# Antibody substitutions against dynein light chain roadblock

Target, amniote dynein light chain roadblock: MAEVEETLKRLQSQKGVQGIIVVNTEGISIKSTMDNPTTTQYASLMHSFILKARSTMREIDPQNDLTFLRIRSKKNEIMVAPDKDYFLIVIQNPTE

Starting Fv, with heavy chain (HC) and light chain (LC) each numbered sequentially: VH: QVQLQESGPGLVAPSQSLSITCTVSGFSLKYANVNWVRQPPGKGLEWLGMILFKGNTNYNSALKSRLSISKDNSKSQVFLKMNSLHTDDTARYYCARSAYYGFRYWGQGTTLTVSS VL: DIVLTQSPASLSASVGETVTITCRASGNIGKKIAWYQQKQGKSPQLLVYYGNLRADGVPSRFSGSGSGTQYSLKINSLQPDDFGSYYCQHTYKGLSTFGGGTKLEIK

Structure prediction before any mutation:
Amino acid sequence: MAEVEETLKRLQSQKGVQGIIVVNTEGISIKSTMDNPTTTQYASLMHSFILKARSTMREIDPQNDLTFLRIRSKKNEIMVAPDKDYFLIVIQNPTE
Amino acid sequence: QVQLQESGPGLVAPSQSLSITCTVSGFSLKYANVNWVRQPPGKGLEWLGMILFKGNTNYNSALKSRLSISKDNSKSQVFLKMNSLHTDDTARYYCARSAYYGFRYWGQGTTLTVSS
Amino acid sequence: DIVLTQSPASLSASVGETVTITCRASGNIGKKIAWYQQKQGKSPQLLVYYGNLRADGVPSRFSGSGSGTQYSLKINSLQPDDFGSYYCQHTYKGLSTFGGGTKLEIK
Repeated sequence: MAEVEETLKRLQSQKGVQGIIVVNTEGISIKSTMDNPTTTQYASLMHSFILKARSTMREIDPQNDLTFLRIRSKKNEIMVAPDKDYFLIVIQNPTE
Repeated sequence: QVQLQESGPGLVAPSQSLSITCTVSGFSLKYANVNWVRQPPGKGLEWLGMILFKGNTNYNSALKSRLSISKDNSKSQVFLKMNSLHTDDTARYYCARSAYYGFRYWGQGTTLTVSS
Repeated sequence: DIVLTQSPASLSASVGETVTITCRASGNIGKKIAWYQQKQGKSPQLLVYYGNLRADGVPSRFSGSGSGTQYSLKINSLQPDDFGSYYCQHTYKGLSTFGGGTKLEIK
């Protein structure tokens, strides 16, 4: 929790950040700067997506592990950083 | 640190009810799904049910009519109740926390013996 | 409901050998499978989740694989500490089930 809050403060200060969501290993949000419907949707979908991405990387190279995921779209960039007990979702402007 | 610890009566007579408490620390039940699993002596693991973070429950269909799971978020406790006990319910009972479609954190378990 | 058929029920192998335990699901489970080791008198310990992801601290000689309905746990270079029971597990929509278990005895 303390490490997560330190990361949140650092990322929140960065230009272009639209929202930050902290999600646990079951896909449940614990902290969010966004509204409840948006938070629930991102938490659930990114939880599934990060697991699949990690599994894919392990299948391609059994000695590798995913450390960071970036998804860029027309409207935003979604960054997902896994941690042991949580993962962090940052939604930011697409020019970053 | 994440910890779960079960406590129960140890010995119960047939036809009575079981009540087991899972006390958790290192996480909040508001943000966790907690499962109950049992293991009869010398046998495999059997999932009993879970309570979700919102408080709704799911149960093993074969045992559903006898099971009740509840919790108290403020006390960090999850409760398992099982009615109409028989000797076949003799087992070690575990609570476990869900994570990433598996159970990463388990209690040490508590033994229930159903005997006259 | 998904039924998991785990095989073999028991297995003997020597230190240094490689063994494979299988888990067949009654329907497609989309890699939502976990594997546990349970040593005598202790709680189960998570080895692998989501088909092929190792839990923290699990040696790389343990590996999970599979897709659809067929999944395996492979243990390379068996060590004396690997004896015990192994279980597969599937969780979906808040329901869970375990395979019947495999008892691994080291010769």

All structures and effects on binding described here come from computation, not measurement.

## HC arginine 97 to phenylalanine, HC serine 98 to asparagine, LC asparagine 52 to alanine

In CDR-H3, HC Arg97 grazes target Thr25 and HC Ser98 rests against target Glu26. LC Asn52, in CDR-L2, hydrogen-bonds to the backbone and side chain of target Ser55 and touches Arg58.

The modelled interface deteriorates sharply, and the starting design remains the incumbent. No reliable pose emerges. Alanine cannot make asparagine's side-chain hydrogen bonds, which may contribute.

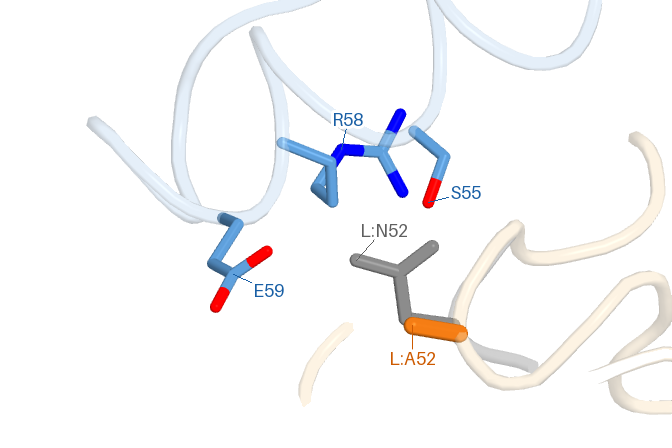
LC asparagine 52 to alanine, overlaid on the earlier pose near target Ser55 and Arg58, with the old side chain gray, the new orange and target residues blue. Only one of the repeated predictions is pictured each time, with dashes for its possible hydrogen bonds; only those that persist from model to model count as bonds in the text.

## HC phenylalanine 53 to leucine, HC serine 98 to threonine, HC tyrosine 100 to leucine

HC Phe53, in CDR-H2, lies against target Ile28, and HC Ser98 against Glu26. HC Tyr100 forms a backbone hydrogen bond with target Thr25 and contacts His47 and Leu51.

This mutant is a far poorer predicted binder and cannot be placed with confidence. Leucine may be an inadequate substitute for a flat ring at either site.

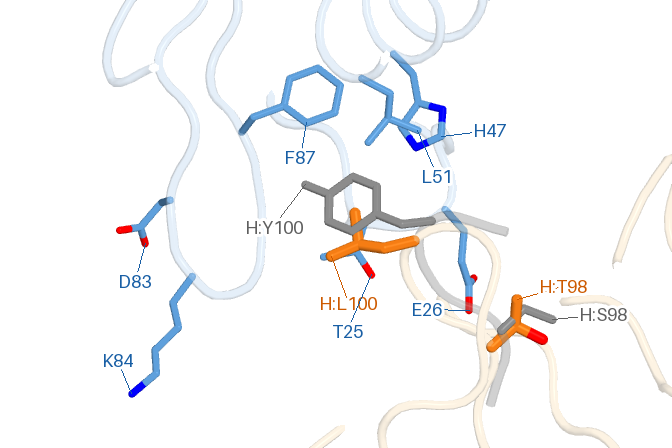
HC tyrosine 100 to leucine and serine 98 to threonine, near target Thr25, Glu26, His47 and Leu51.

## HC alanine 99 to methionine, LC tyrosines 49 and 50 to phenylalanine

HC Ala99 brushes target Thr25 and Glu26. LC Tyr49, a framework residue, touches target Leu51 and hydrogen-bonds to Arg54, while LC Tyr50 covers Leu51, Lys52 and Ser55 on the same helix.

Predicted binding is greatly reduced, with no dependable pose. The lost hydroxyls or the extra bulk in CDR-H3 could be responsible.

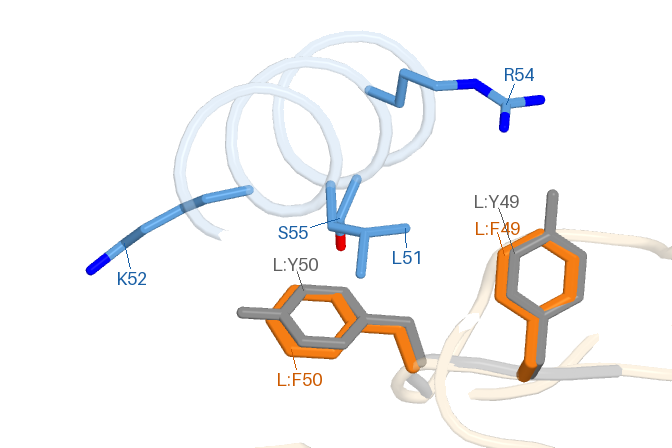
LC tyrosines 49 and 50 to phenylalanine, overlaid on the earlier pose near target Leu51, Lys52, Arg54 and Ser55.

## HC tyrosine 31 to leucine, HC arginine 104 to tryptophan, LC tyrosine 50 to phenylalanine

HC Tyr31, in CDR-H1, contacts target Ile28 and makes a backbone hydrogen bond to Asn24. HC Arg104 forms a salt bridge with target Asp85 and bonds to the Lys84 backbone, despite that lysine's like charge. LC Tyr50 lies along the target helix.

The mutant ranks far worse, and its placement is uncertain. Tryptophan cannot keep the salt bridge, one possible cost among several.

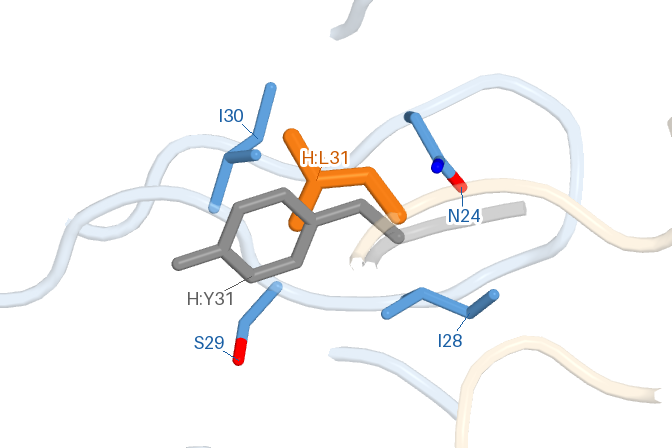
HC tyrosine 31 to leucine, overlaid on the earlier pose near target Asn24, Ile28 and Ile30.

## HC tyrosine 31 to lysine, HC asparagine 33 to valine, HC alanine 99 to valine

These positions face one target loop: HC Tyr31 meets Asn24 and Ile28, HC Asn33 hydrogen-bonds to Glu26, and HC Ala99 skims Thr25 and Glu26.

The combination is predicted to diminish binding severely, and no convincing pose results. Plausibly, valine deprives target Glu26 of a donor while lysine suits the nonpolar Ile28 poorly.

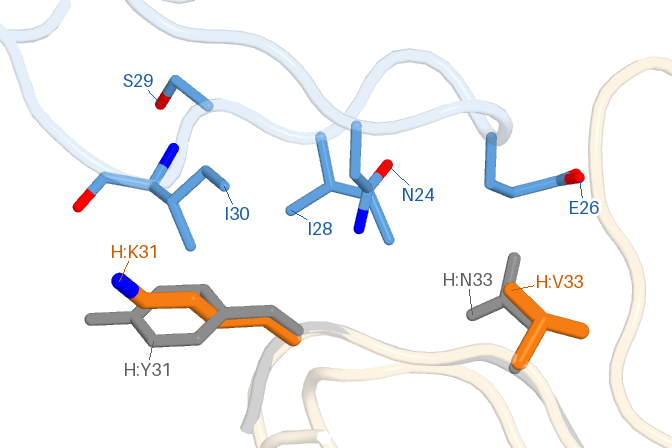
HC tyrosine 31 to lysine and asparagine 33 to valine, overlaid on the earlier pose near target Asn24, Glu26 and Ile28.

## LC lysine 31 to tyrosine, LC leucine 53 to phenylalanine, LC arginine 54 to lysine

LC Lys31, in CDR-L1, pairs with target Glu59 and hydrogen-bonds to Ser55. LC Leu53 sits against target Arg54 and Ser55, and LC Arg54 is close to the similarly charged target Arg58.

The modelled interface deteriorates badly, leaving the pose unresolved. The new rings may crowd the helix, and lysine retains the positive charge near target Arg58.

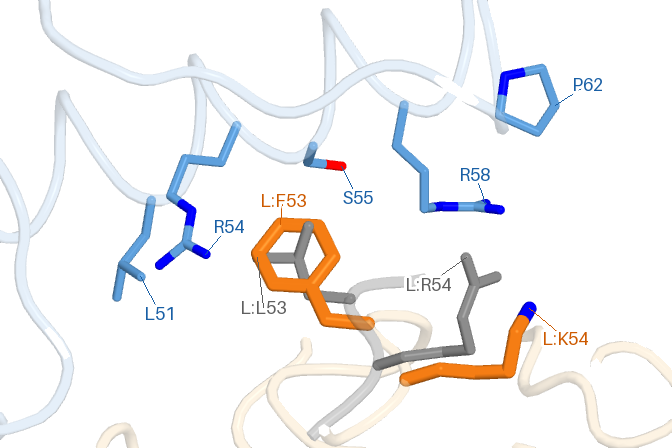
LC leucine 53 to phenylalanine and arginine 54 to lysine, near target Arg54, Ser55 and Arg58.

## HC tyrosine 101 to leucine, LC tyrosine 50 to phenylalanine, LC aspartate 56 to glutamate

HC Tyr101 and LC Tyr50 both contact target Leu51, and LC Asp56 touches target Lys84.

The mutant ranks far below the incumbent. HC Leu101 reaches target His47 and Leu51, and LC Phe50 keeps the tyrosine's partners, but LC Glu56 has no steady contact. The pose shifts, separating HC Tyr31 from target Asn24 and Ile28, and HC Tyr105 loses its hydrogen bond to target Asp85. Even conservative substitutions can apparently disturb distant contacts.

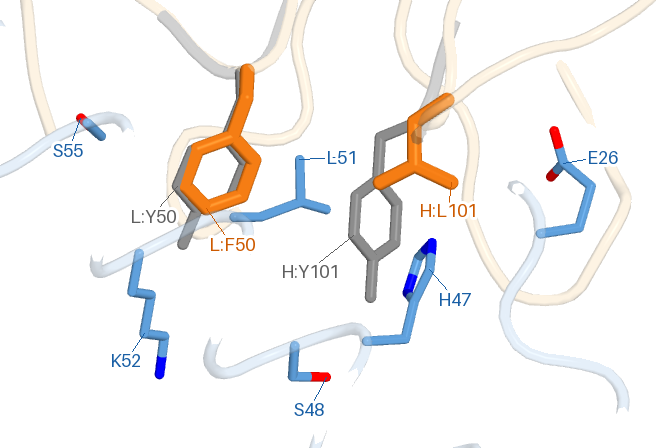
LC tyrosine 50 to phenylalanine and HC tyrosine 101 to leucine, near target His47, Leu51, Lys52 and Ser55.

## HC phenylalanine 53 to histidine, HC tyrosine 100 to histidine, LC lysine 31 to aspartate

HC Phe53 touches target Ile28, HC Tyr100 spans target Thr25, His47 and Leu51, and LC Lys31 engages target Ser55 and Glu59.

Predicted binding is improved, and this mutant becomes the incumbent. HC His53 stays on target Ile28. HC His100 keeps the backbone pairing and Leu51 contact, adding hydrogen bonds to target His47 and the Thr25 backbone. LC Asp31 forms a salt bridge with target Lys52 instead of Glu59. Elsewhere, HC Tyr101 gains a hydrogen bond to target Ser48 and HC Asn33 settles against Glu26, while HC Tyr105 loses its bond to Asp85.

Histidine offers a flat ring with polar nitrogens, which probably suits the mixed surface around HC position 100, though no substitution can be credited alone.

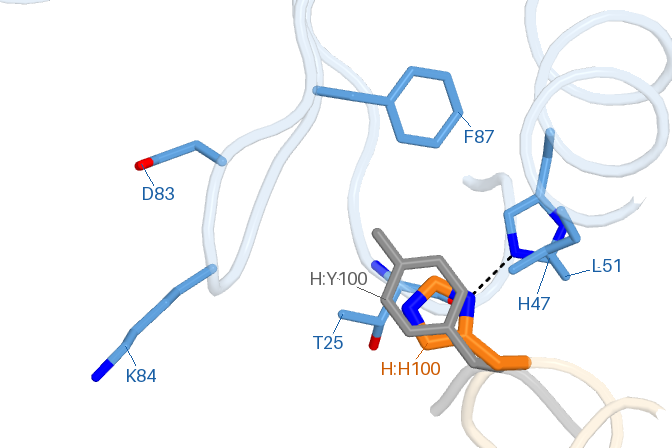
HC tyrosine 100 to histidine, near target Thr25, His47 and Leu51.

## HC histidine 100 to tryptophan, LC tyrosine 50 to glutamate, LC asparagine 52 to threonine

HC His100 bonds to target Thr25 and His47. LC Tyr50 covers target Leu51, Lys52 and Ser55, and LC Asn52 bonds to Ser55.

The result is a much poorer predicted binder without a trustworthy pose. Tryptophan may be too large for the site, and glutamate puts a charge where a ring met target Leu51.

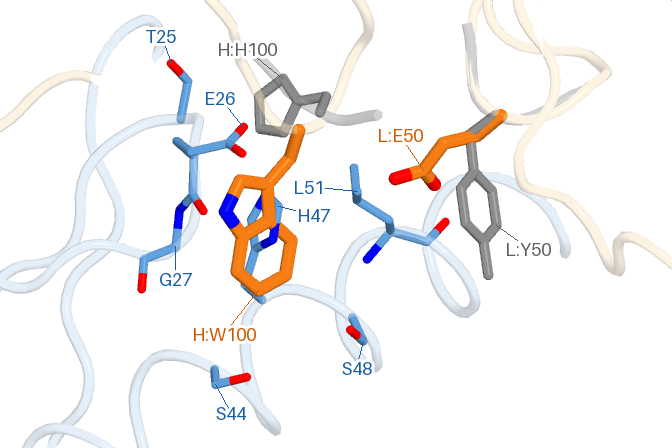
HC histidine 100 to tryptophan and LC tyrosine 50 to glutamate, overlaid on the earlier pose near target Thr25, His47 and Leu51.

## HC phenylalanine 103 to leucine, LC glycine 51 to threonine, LC arginine 54 to leucine

Neither HC Phe103 nor LC Gly51 touches the target consistently. LC Arg54 lies near target Arg58.

The modelled interface improves, making this the new incumbent. HC Leu103 and LC Thr51 also make no steady contact, and LC Leu54 only grazes target Arg58. HC Ser98 gains a hydrogen bond to target Glu26, and HC Tyr101 now touches His47. Relief of charge repulsion is a likely contributor, although the other substitutions could help by adjusting the loops.

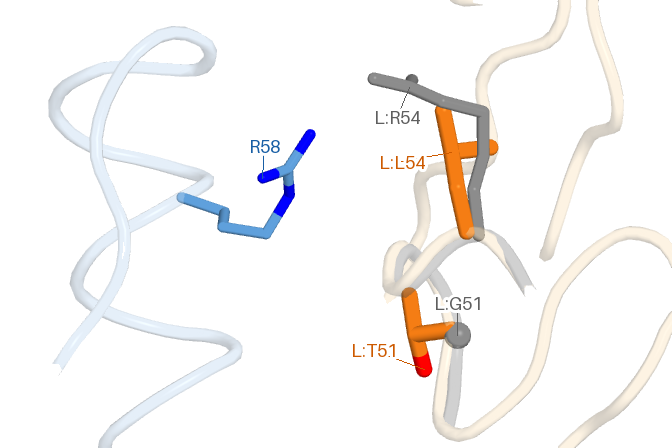
LC arginine 54 to leucine and glycine 51 to threonine, with target Arg58.

## HC histidine 53 to leucine, LC tyrosine 50 to alanine, LC leucine 53 to proline

HC His53 contacts target Ile28. LC Tyr50 and LC Leu53 together line the target helix from Leu51 to Arg58.

Predicted binding is sharply reduced, and no pose is credible. Alanine removes most of a packing surface, and proline may distort CDR-L2.

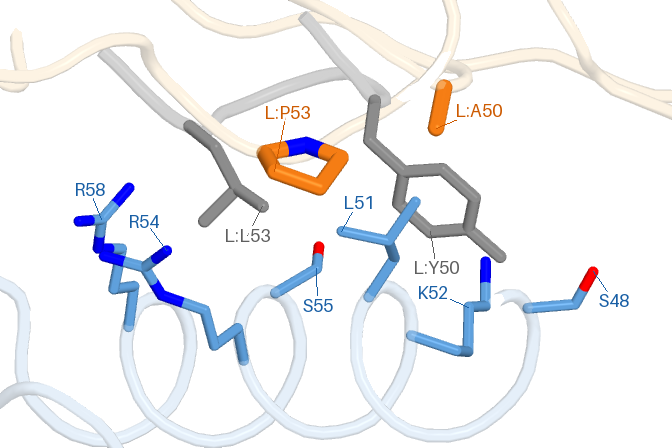
LC leucine 53 to proline and tyrosine 50 to alanine, near target Leu51, Lys52, Arg54, Ser55 and Arg58.

## HC tyrosine 31 to glutamine, HC histidine 53 to isoleucine, LC tyrosine 50 to isoleucine

HC Tyr31 and HC His53 share target Ile28, with the tyrosine also reaching Asn24 and Ile30. LC Tyr50 rests on the target helix.

This mutant ranks much worse and has no well-defined placement. Every substitution removes a ring, so lost flat packing surface is a reasonable suspect.

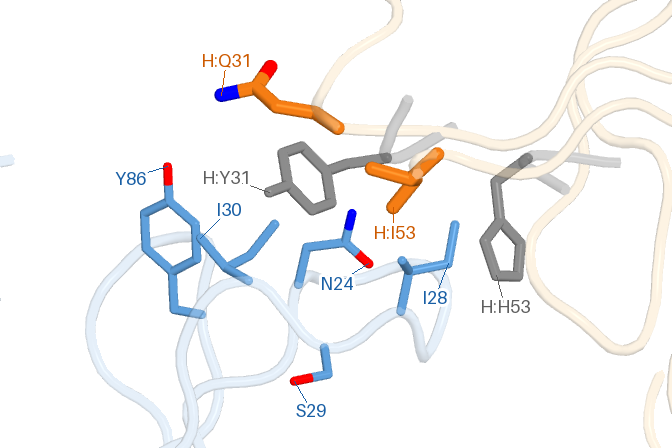
HC tyrosine 31 to glutamine and histidine 53 to isoleucine, near target Asn24, Ile28 and Ile30.

## HC alanine 99 to tyrosine, HC histidine 100 to glutamine, LC asparagine 52 to threonine

HC Ala99 lightly contacts target Thr25 and Glu26, HC His100 bonds to target Thr25 and His47, and LC Asn52 to target Ser55.

Together these are predicted to diminish binding greatly. HC Tyr99 and HC Gln100 touch target Thr25 and form backbone hydrogen bonds with Glu26, but the histidine's bonds vanish, as do those from HC Asn33 and HC Ser98 to Glu26. LC Thr52 still bonds to target Ser55, suggesting the damage lies mainly in the HC network.

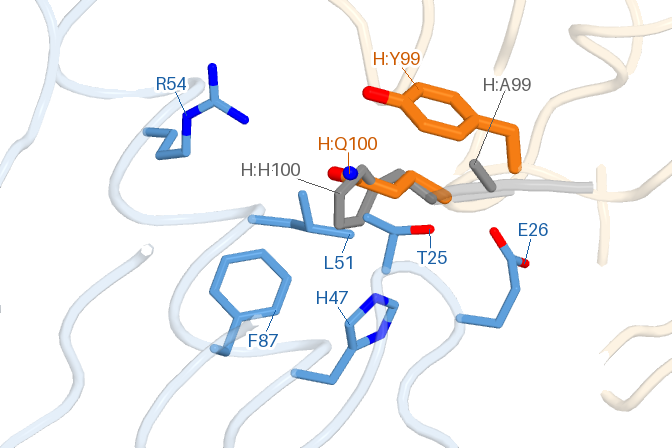
HC histidine 100 to glutamine and alanine 99 to tyrosine, near target Thr25, Glu26, His47 and Leu51.

## HC serine 98 to glycine, LC aspartate 31 to glutamine, LC tyrosine 50 to glutamate

HC Ser98 hydrogen-bonds to target Glu26, LC Asp31 pairs with target Lys52, and LC Tyr50 covers target Leu51, Lys52 and Ser55.

The modelled interface deteriorates markedly. Neither new LC residue holds a contact, and HC Gly98 scarcely reaches target Glu26. HC Arg97 and HC Tyr101 now touch Glu26, but HC Asn33 lets go of it, and HC His100 loses its backbone pairing with target Thr25. The grip on both loop and helix seems to loosen.

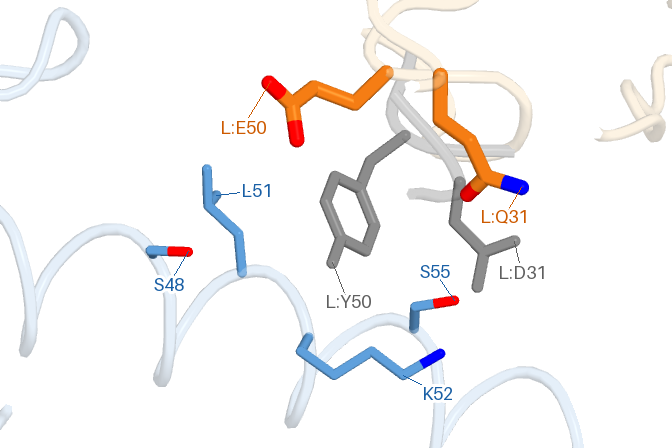
LC tyrosine 50 to glutamate and aspartate 31 to glutamine, near target Leu51, Lys52 and Ser55.

## HC asparagine 33 to serine, HC serine 98 to valine, LC leucine 53 to valine

HC Asn33 and HC Ser98 both hydrogen-bond to target Glu26. LC Leu53 touches target Arg54, Ser55 and Arg58.

The mutant ranks worse, so the incumbent stands. HC Ser33 still bonds to Glu26, whereas HC Val98 merely leans on it. The shorter LC Val53 misses target Arg58, and HC Tyr101 loses its bond to target Ser48. Fewer polar partners and reduced helix coverage may explain the decline.

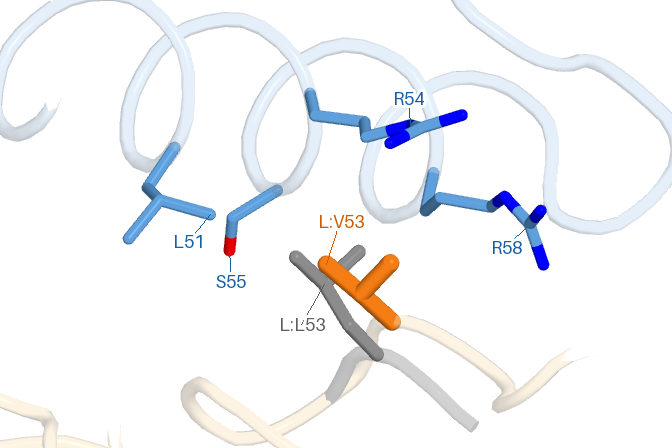
LC leucine 53 to valine, near target Arg54, Ser55 and Arg58.

## The resulting design

The best design carries HC His53, His100 and Leu103 with LC Asp31, Thr51 and Leu54. It is a better predicted binder than the start, with a moderately confident interface.

Final sequence: VH: QVQLQESGPGLVAPSQSLSITCTVSGFSLKYANVNWVRQPPGKGLEWLGMILHKGNTNYNSALKSRLSISKDNSKSQVFLKMNSLHTDDTARYYCARSAHYGLRYWGQGTTLTVSS VL: DIVLTQSPASLSASVGETVTITCRASGNIGDKIAWYQQKQGKSPQLLVYYTNLLADGVPSRFSGSGSGTQYSLKINSLQPDDFGSYYCQHTYKGLSTFGGGTKLEIK

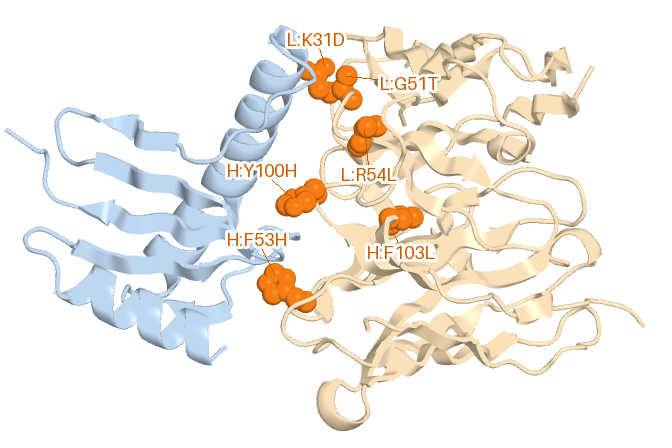
The final complex, with the target pale blue, the binder pale orange and side chains that differ from the start as orange spheres.

## What the predictions favor

Substitutions come in groups, so these preferences are inferences. At the target's Asn24 to Ile30 stretch, the predictions favor rings at HC 31 and 53 against Ile28, and compact hydrogen-bond donors at HC 33 and 98 for Glu26. Histidine at HC 100 links Thr25 to His47, beside a small residue at HC 99.

Along the target helix, they favor tyrosines at HC 101 and LC 50 over Leu51, and at LC 49 for Arg54. They also favor aspartate at LC 31 for Lys52, asparagine at LC 52 for Ser55, and leucine at LC 53 reaching Arg58.

Avoid positive charge at LC 54, bulk at HC 99, nonpolar replacements for the Glu26 donors, and replacing LC Tyr50: every mutant that alters it ranks far worse, even with phenylalanine.